Student: This site sets a mixed chemical problem: greasy side chains lie along a bundle of helices, with acidic residues among them and a loop carrying both charges close by. A binder has to bury the grease without stranding charges. The target is the flagellar protein FlgN from an Acidobacteriota bacterium, and the binder is a nanobody. Both are numbered sequentially along the chains shown here.
Target: MDSNEILKALERERALLEDFICLSEEQLLLLEDEDIDAVNSLLQMRADLMMELTAIETTLGTWISQIRNDPSVTSEMMREFRAVNDEIVSMANHIVEIDEQTHARLDMMKERTRRDIENSDRTRQPLHLYSDPYKRKV
Starting binder: QVQLVESGGGLVQPGGSLRLSCAASGFTFSRYTMNWYRQVPGQGLEWVTSIDTDGDTDYADSVKGRFTVSRDNPKSTVSLQMNSLKPEDTGVYYCMASLQFLFFFGHWGQGTQVTVSS

Predicted starting complex, target first:
């Protein structure tokens, strides 16, 4: 992989993470509005983004191996790698923060559904919208 | 400060066993998928195994049935039991902590050498 291909792959990685952030924010808003059909549609889009992230990161694996094991890598190159790594980890932590709010909302909905069942004869299943879209391997 | 420290590497004969350990500090361990990667001589970086935040595990085909990953969240450690070792398992083994959707970006250890010599 030459330097132009590495740079393009890194730019694509950031773009995919930005899209993942946007989908995660939209998912939370739709869940707060209790628009369950729309939230279910977003689950597939998040799964598709996860597959693209997996493909891009597999492509980057050779570059990461080269950085870690190449004695010719300068201190400046290592600082650049750490900066890219820190940015990507920061974006990923932002996604986790959003997903924690999604989990909190689902817990609130589970508790409200329990009360509704106790107060009426109707039975409604809790929404099981949130699966773990982060499973690494397909 | 973030730190991952691998230990337990060494020289072993084919068919032997080793147990690698990785001690983590400086981040919320329970939020992270823990990964083992290896750098095999003449090859790129190879994913070996992962254990996610729920404790679910996955393995590369080349190590299934021989390697077992486990984690201890209270102690902030992940371990890799390696049995029936082969010369092709020789390499530098890295512990890596990632958020659930990252493979190569995250916190990396310095690596520990495993040598399987016939």
């Amino acid at each position: 992989m030459d330097s132009n291909e590495i740079l393009k792959a890194l730019e694509r990685e950031r773009a995919l993470l930005e899209d993942f952030i946007c989908l995660s924010e939209e998912q939370l808003l739709l869940l707060e509005d209790e628009d369950i059909d729309a939230v279910n549609s977003l689950l597939q889009m998040r799964a598709d983004l996860m597959m693209e992230l997996t493909a891009i990161e597999t492509t980057l694996g050779t570059w990461i191996s080269q950085i870690r094991n190449d004695p010719s890598v300068t201190s400046e190159m290592m600082r650049e790698f750490r900066a890219v790594n820190d940015e990507i980890v920061s974006m990923a932590n932002h996604i986790v923060e959003i997903d924690e709010q999604t989990h909190a909302r689902l817990d609130m909905m589970k508790e409200r559904t329990r009360r509704d069942i106790e107060n009426s004869d109707r039975t409604r299943q809790p929404l099981h919208l949130y699966s773990d879209p982060y499973k690494r391997k397909v | 400060q973030v730190q991952l420290v691998e230990s337990g590497g060494g020289l072993v004969q084919p068919g032997g066993s080793l147990r690698l350990s990785c001690a983590a500090s400086g981040f919320t361990f329970s939020r992270y998928t823990m990964n083992w990667y290896r750098q095999v001589p003449g090859q790129g970086l190879e994913w070996v195994t992962s254990i996610d935040t729920d404790g679910d595990t996955d393995y590369a085909d080349s190590v299934k049935g021989r390697f077992t990953v486990s984690r201890d969240n209270p102690k902030s450690t992940v371990s890799l039991q390696m049995n029936s070792l082969k010369p092709e398992d020789t390499g530098v083994y890295y512990c890596m902590a990632s958020l659930q959707f990252l493979f190569f970006f995250g916190h990396w250890g310095q690596g520990t050498q495993v040598t399987v010599s016939s």

Tutor: One caution covers everything we say: the structures and the outcomes are both computed, by predicting each complex and scoring its interface, and nothing here is measured. In the starting model, the binder's CDR3, roughly positions 98 to 106, lies over the greasy helices. Its CDR1 and CDR2 offer charged partners to the target's E100 and K135. The starting design is our first reference.

Student: Take F to E at position 101. What does that phenylalanine do?

Tutor: F101 sits in CDR3 and rests against the target's L17, M50, A92, I95 and Y134. The mutation is predicted to be deleterious, so the reference stays. The model finds no reliable placement for E101. A likely reason is that a negative charge is a poor replacement for an aromatic ring among mostly greasy neighbors.

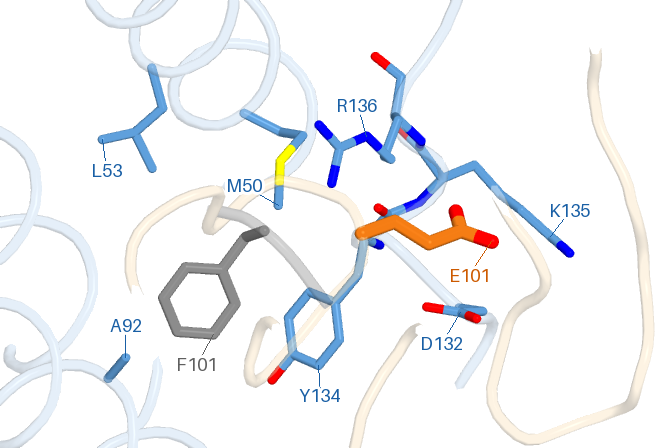
F to E at position 101, laid onto the earlier design's pose, with the old side chain gray, the new one orange and target residues including M50, A92 and Y134 blue. Throughout, dashed lines are the polar contacts of just the one model drawn; the text follows the consensus of the predictions, so the two can differ.

Student: What about Q to P at position 100, next door?

Tutor: Q100, also in CDR3, lies against the target's Y134. Predicted affinity rises, and this variant becomes the reference. P100 still touches Y134. Elsewhere the binder's N35 and Y37 lose hydrogen bonds to R136, while L45 trades its side-chain contact with S65 for a backbone hydrogen bond. The contacts alone don't explain the gain. Proline restricts the backbone, so perhaps it steadies the loop.

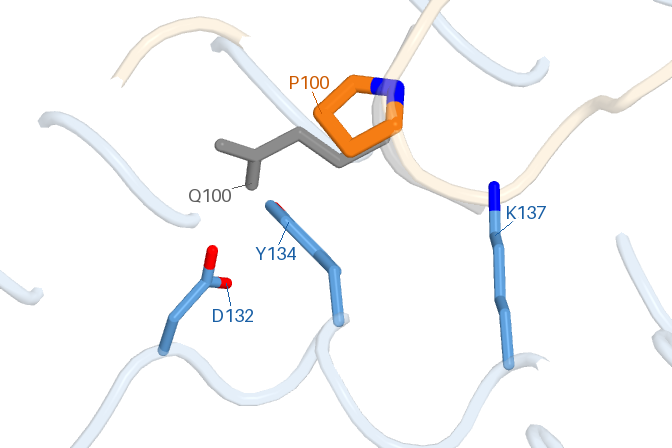
Q to P at position 100, with the target's D132, Y134 and K137.

Student: Now a pair in the same loop: L to M at position 102 and G to R at position 106.

Tutor: L102 contacts the target's I88 and A92, and the backbone of G106 hydrogen-bonds to N85. Predicted affinity falls sharply, and the reference is unchanged. Neither new residue settles into a dependable position. Arginine is far bulkier than glycine and may crowd the loop, but the two mutations came together, so the blame can't be divided.

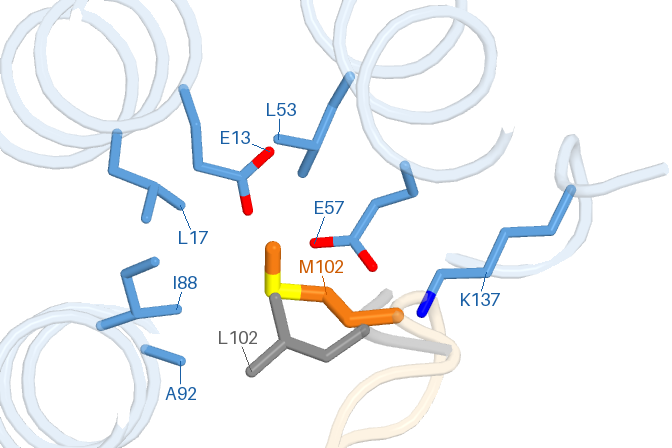
L to M at position 102, laid onto the earlier design's pose, with target residues including E57, I88 and A92.

Student: Next, D to N at position 58 with F to L at position 104.

Tutor: D58, in CDR2, has no steady contact with the target. F104, in CDR3, makes a backbone hydrogen bond to E57 and lies against E57, G61 and I64. The pair is predicted to be beneficial and is carried forward. L104 keeps the backbone bond and touches E57, L60 and G61, while F105 gains contact with E13. Leucine is smaller but still greasy, which plausibly suits this spot. N58 still touches nothing steadily, and its share of the gain is unknown.

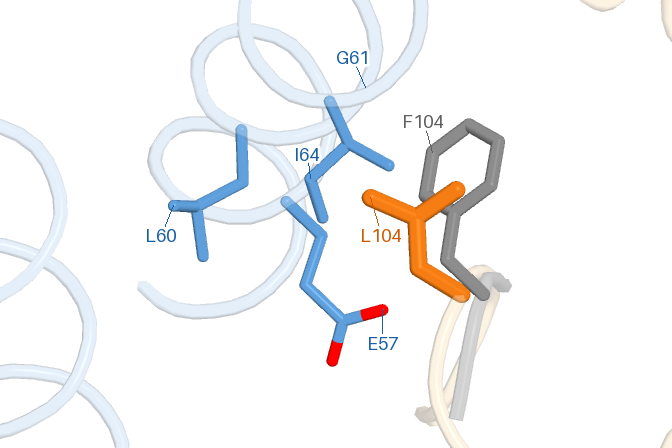
F to L at position 104, with the target's E57, L60, G61 and I64.

Student: Then T to I at position 28 and S to R at position 98?

Tutor: T28 is in CDR1 and S98 at the start of CDR3. Neither has a steady target contact in the current reference. The combination is predicted to be strongly deleterious, so it is dropped. The new residues make no steady contacts either, and F101 loses its touch on the target's F20. That small change hardly accounts for so large a fall, and this variant can't say which mutation matters.

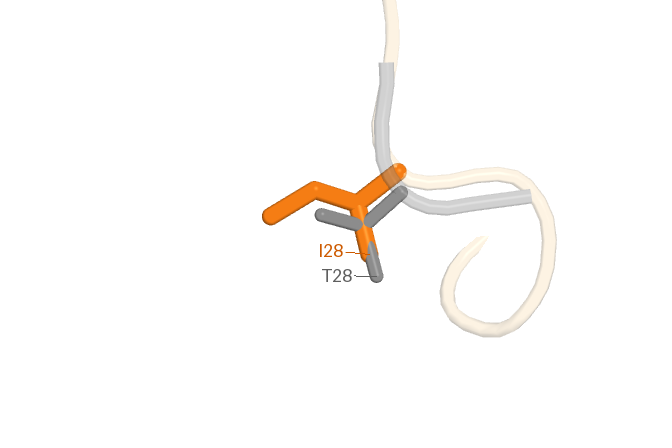
T to I at position 28, where no target residue is close enough to be drawn.

Student: How about three at once: S to R at position 30, S to K at position 98, and P back to Q at position 100?

Tutor: S30, in CDR1, and S98 have no steady partner, and P100 only grazes the target's V96 here. Predicted affinity drops a long way, and the reference holds. None of the three new side chains is placed with confidence. Losing the proline fits with the gain seen when it arrived, but two added positive charges could matter as well.

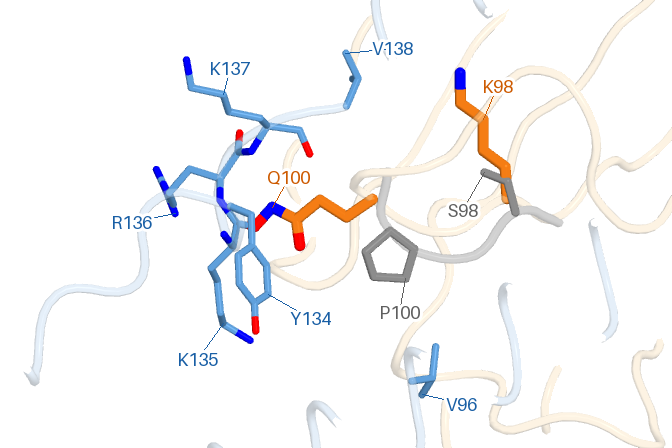
P to Q at position 100 and S to K at position 98, with target residues including V96, Y134 and R136.

Student: Let's look at F105. What if it goes from F to N?

Tutor: F105 is a CDR3 residue with a broad contact: the target's L10, E13, E57, L60, N85 and I88. The mutation is predicted to be highly deleterious, and the reference stays. N105 has no trustworthy placement. Asparagine is smaller and polar, so it probably can't replace the ring's greasy surface.

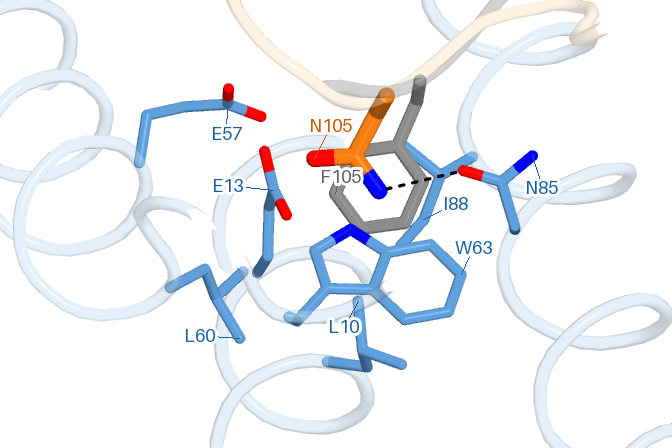
F to N at position 105, with target residues including L10, E13, L60 and I88.

Student: And S to R at position 98, this time alone?

Tutor: S98 still has no steady target contact. Predicted affinity again falls steeply, so the variant is set aside. This shows that R98 is harmful in the model without any help from position 28. It finds no steady partner itself. L104 and F105 both gain contact with I64, while F101 loses L17. Those shifts don't clearly explain the size of the loss.

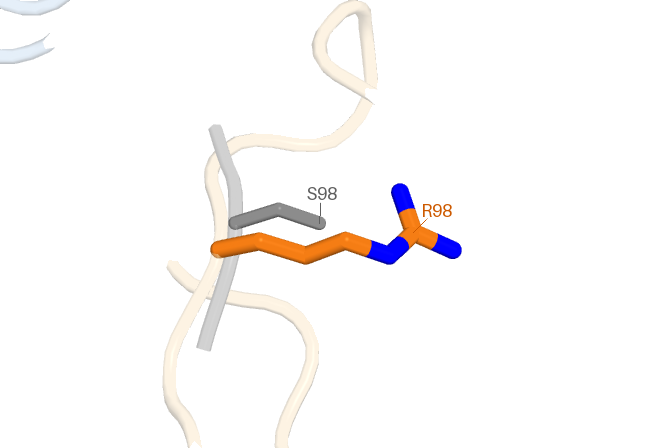
S to R at position 98, where no target residue is close enough to be drawn.

Student: Back to position 105, with F to H. Histidine is at least aromatic.

Tutor: It replaces the same broad contact, from L10 to I88 on the target. The outcome is a large predicted loss of affinity, and F105 remains. H105 isn't confidently placed. Histidine keeps a ring, but a smaller and more polar one. With asparagine also failing in the predictions, the greasy character of phenylalanine seems to count, not aromaticity alone.

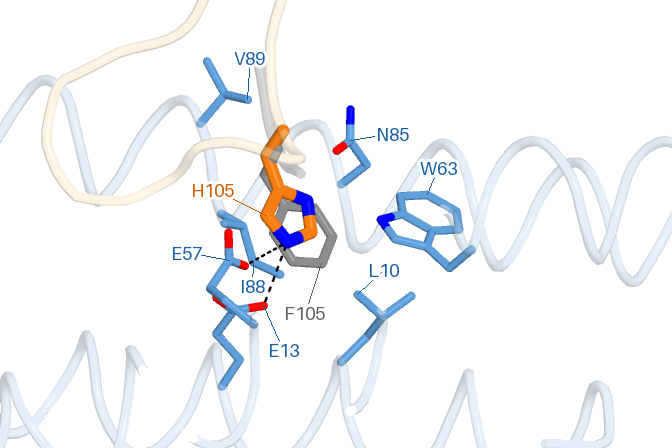
F to H at position 105, with target residues including E13, E57, N85 and I88.

Student: What about Y to R at position 32 together with G to L at position 106?

Tutor: Y32, in CDR1, hydrogen-bonds to the target's N93, and the backbone of G106 hydrogen-bonds to N85. The pair is predicted to be severely deleterious, so the reference is kept. The model is unsure where either new residue goes. Both original hydrogen bonds may be at risk, but the variant doesn't separate them.

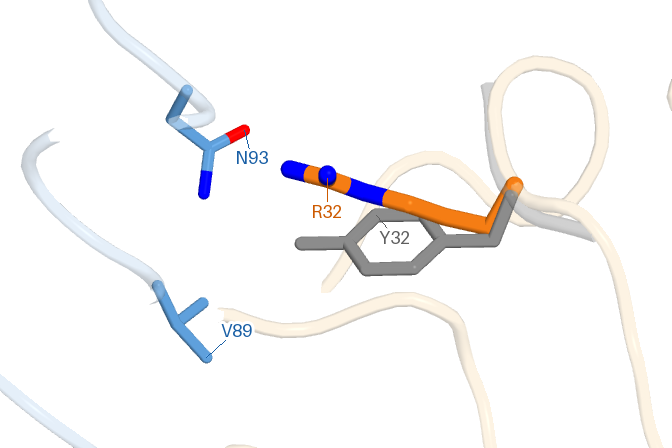
Y to R at position 32, laid onto the earlier design's pose, with the target's V89 and N93.

Student: And L to F at position 102, alone?

Tutor: L102 lies against the target's I88 and A92. Predicted affinity falls heavily, and L102 stays. F102 has no reliable pose. Both residues are greasy, so polarity isn't the issue; the larger ring may simply not fit.

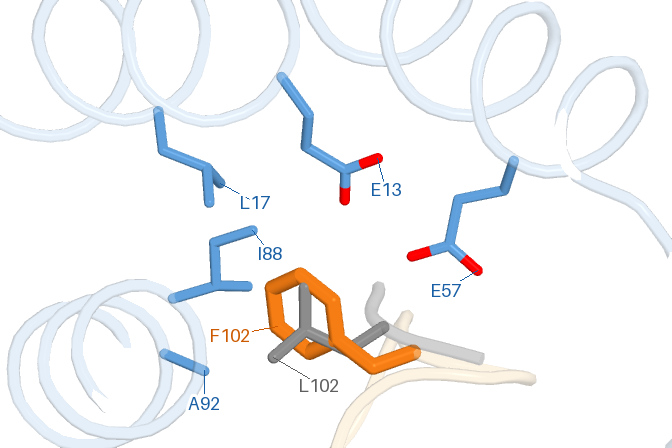
L to F at position 102, with target residues including L17, E57, I88 and A92.

Student: Try L to I there instead, along with T to I at position 28 and S to R at position 30.

Tutor: L102 has the same two neighbors, while T28 and S30 have no steady contact. This variant is predicted to be beneficial and becomes the reference. R30 now forms a salt bridge with the target's E100, a natural match of opposite charges. I102 moves its contact to E57, F103 gains T58, and F105 gives up L60. I28 still touches nothing steadily. The salt bridge is an attractive explanation, but the three mutations aren't separated.

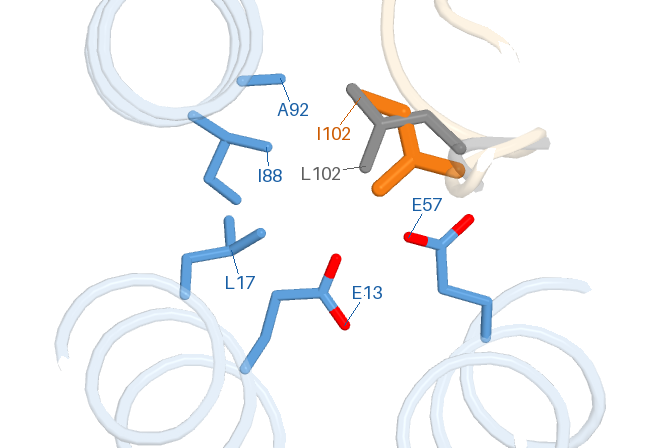
L to I at position 102, with target residues including L17, E57, I88 and A92.

Student: Now P to A at position 100.

Tutor: P100 rests on the target's Y134. The mutation is predicted to be very deleterious, and the proline is retained. A100 isn't placed with confidence. Alanine is small and lacks proline's backbone restraint, so this supports the idea that the restraint helps.

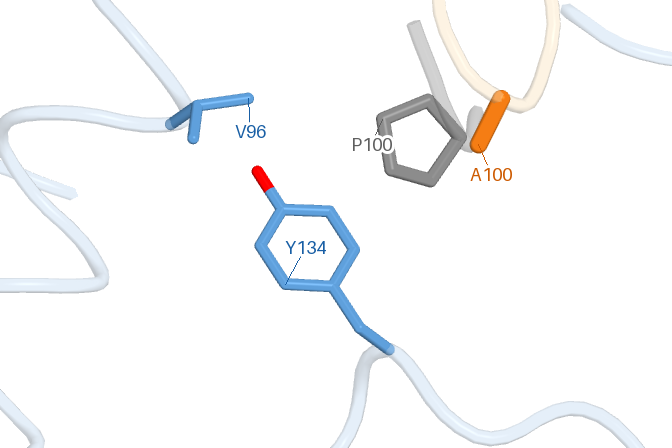
P to A at position 100, with the target's V96 and Y134.

Student: Two gentle-looking changes: R to K at position 31 and F to Y at position 103.

Tutor: R31, in CDR1, contacts the target's V96 and forms salt bridges with E97 and E100. F103, in CDR3, touches T54, E57 and T58 and makes a backbone hydrogen bond to E57. Predicted affinity falls, though less drastically than in many variants, and the reference stands. K31 keeps only the E100 salt bridge. Y103 keeps the backbone bond, but its side chain now lies against R136. Gains by Q39, F105 and W108 don't make up for this. The lost contacts are a plausible cause, with the two changes inseparable.

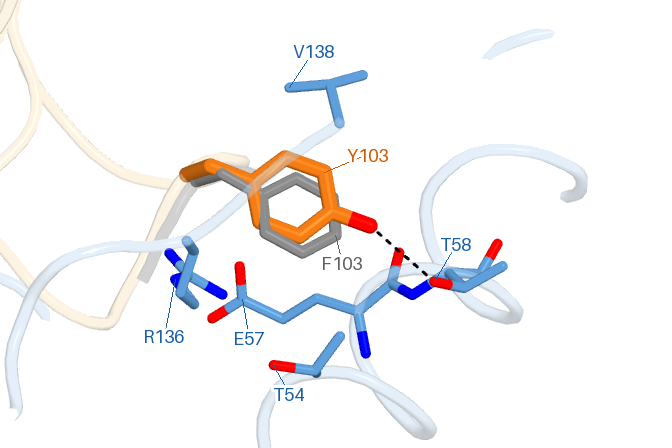
F to Y at position 103, with the target's T54, E57, T58, R136 and V138.

Student: Then F to A at position 101, L back to F at position 104, and G to S at position 106?

Tutor: F101 now reaches the target's L17, F20, M50, A92, I95, V96 and Y134. L104 covers E57, L60, G61 and I64 and has its backbone bond to E57, while G106 has its own to N85. The set is predicted to be profoundly deleterious, and the reference is unchanged. No new side chain is confidently positioned. Alanine gives up most of F101's greasy surface, a likely contributor, though not an isolated one.

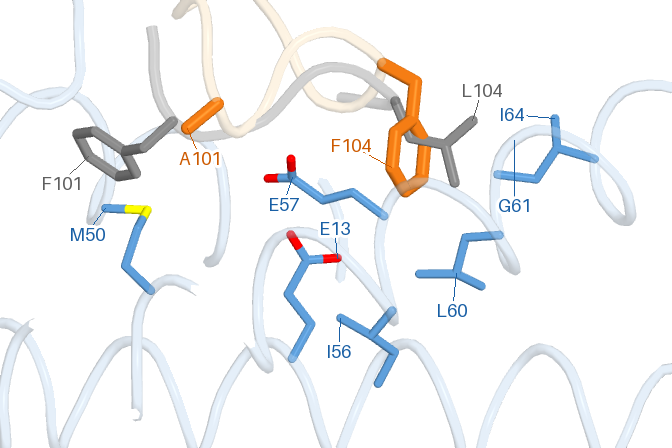
L to F at position 104 and F to A at position 101, with target residues including M50, E57, L60 and I64.

Student: And F to Y at position 101, I to L at position 102, and G to L at position 106?

Tutor: F101 has that same wide contact, I102 touches E57, and G106 holds its backbone bond to N85. Predicted affinity plunges, so nothing is carried forward. All three replacements lack a dependable pose. Tyrosine brings a polar hydroxyl into a largely greasy patch, which may hurt, but any of the three could be responsible.

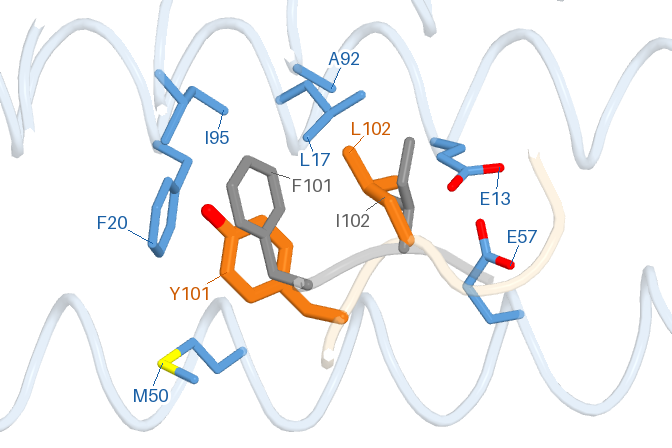
F to Y at position 101 and I to L at position 102, with target residues including L17, M50, E57 and I95.

Student: What of P to G at position 100, I to K at position 102, and L to F at position 104?

Tutor: P100 lies on Y134, I102 on E57, and L104 on E57, L60, G61 and I64, with its backbone bond to E57. The trio is predicted to be markedly deleterious, and the reference remains. None of the new residues has a settled position. Glycine makes the backbone more flexible where proline restrained it, a possible cause among three.

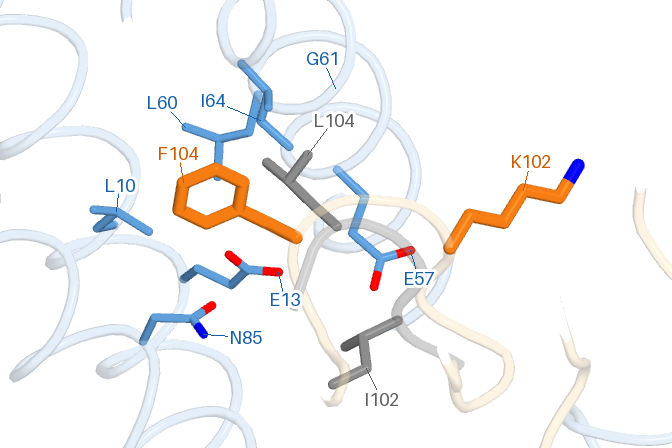
L to F at position 104 and I to K at position 102, with target residues including E13, E57, L60 and I64.

Student: So which design stands at the end?

Tutor: The one carrying I28, R30, N58, P100, I102 and L104. Its predicted affinity is far above the starting design's, although the modelled interface is only moderately confident.
Final binder: QVQLVESGGGLVQPGGSLRLSCAASGFIFRRYTMNWYRQVPGQGLEWVTSIDTDGDTNYADSVKGRFTVSRDNPKSTVSLQMNSLKPEDTGVYYCMASLPFIFLFGHWGQGTQVTVSS

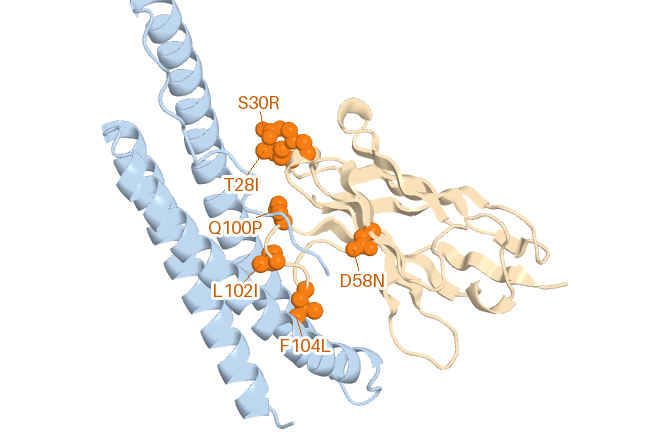
The whole final complex, with the target pale blue, the binder pale orange and the side chains that differ from the start as orange spheres.

Student: What does this target want from a binder, then?

Tutor: The predictions favor a greasy CDR3 at the center. Positions 101 and 105 carry the widest contacts, and both favor phenylalanine: glutamate at 101, and asparagine or histidine at 105, each lose on their own. Position 100 favors proline, since alanine alone is much worse. Position 102 is sensitive to shape: phenylalanine alone fails, while isoleucine appears in a winning set. Leucine at 104 also arrived in a winning pair, and both returns to phenylalanine came in losing sets, so that preference is likely but not isolated.

Around this core, charges should meet their opposites. Arginines at 30 and 31 face the target's E97 and E100, and D52 and D56 pair with K135. D54 sits near the like-charged D132, but no variant tests it.

As for what to avoid, arginine at 98 is predicted to be harmful by itself. Every replacement of G106 sits in a losing combination, so leaving that glycine alone is the cautious choice. Above all, the predictions advise against putting polar or charged groups where F101 and F105 cover the helices.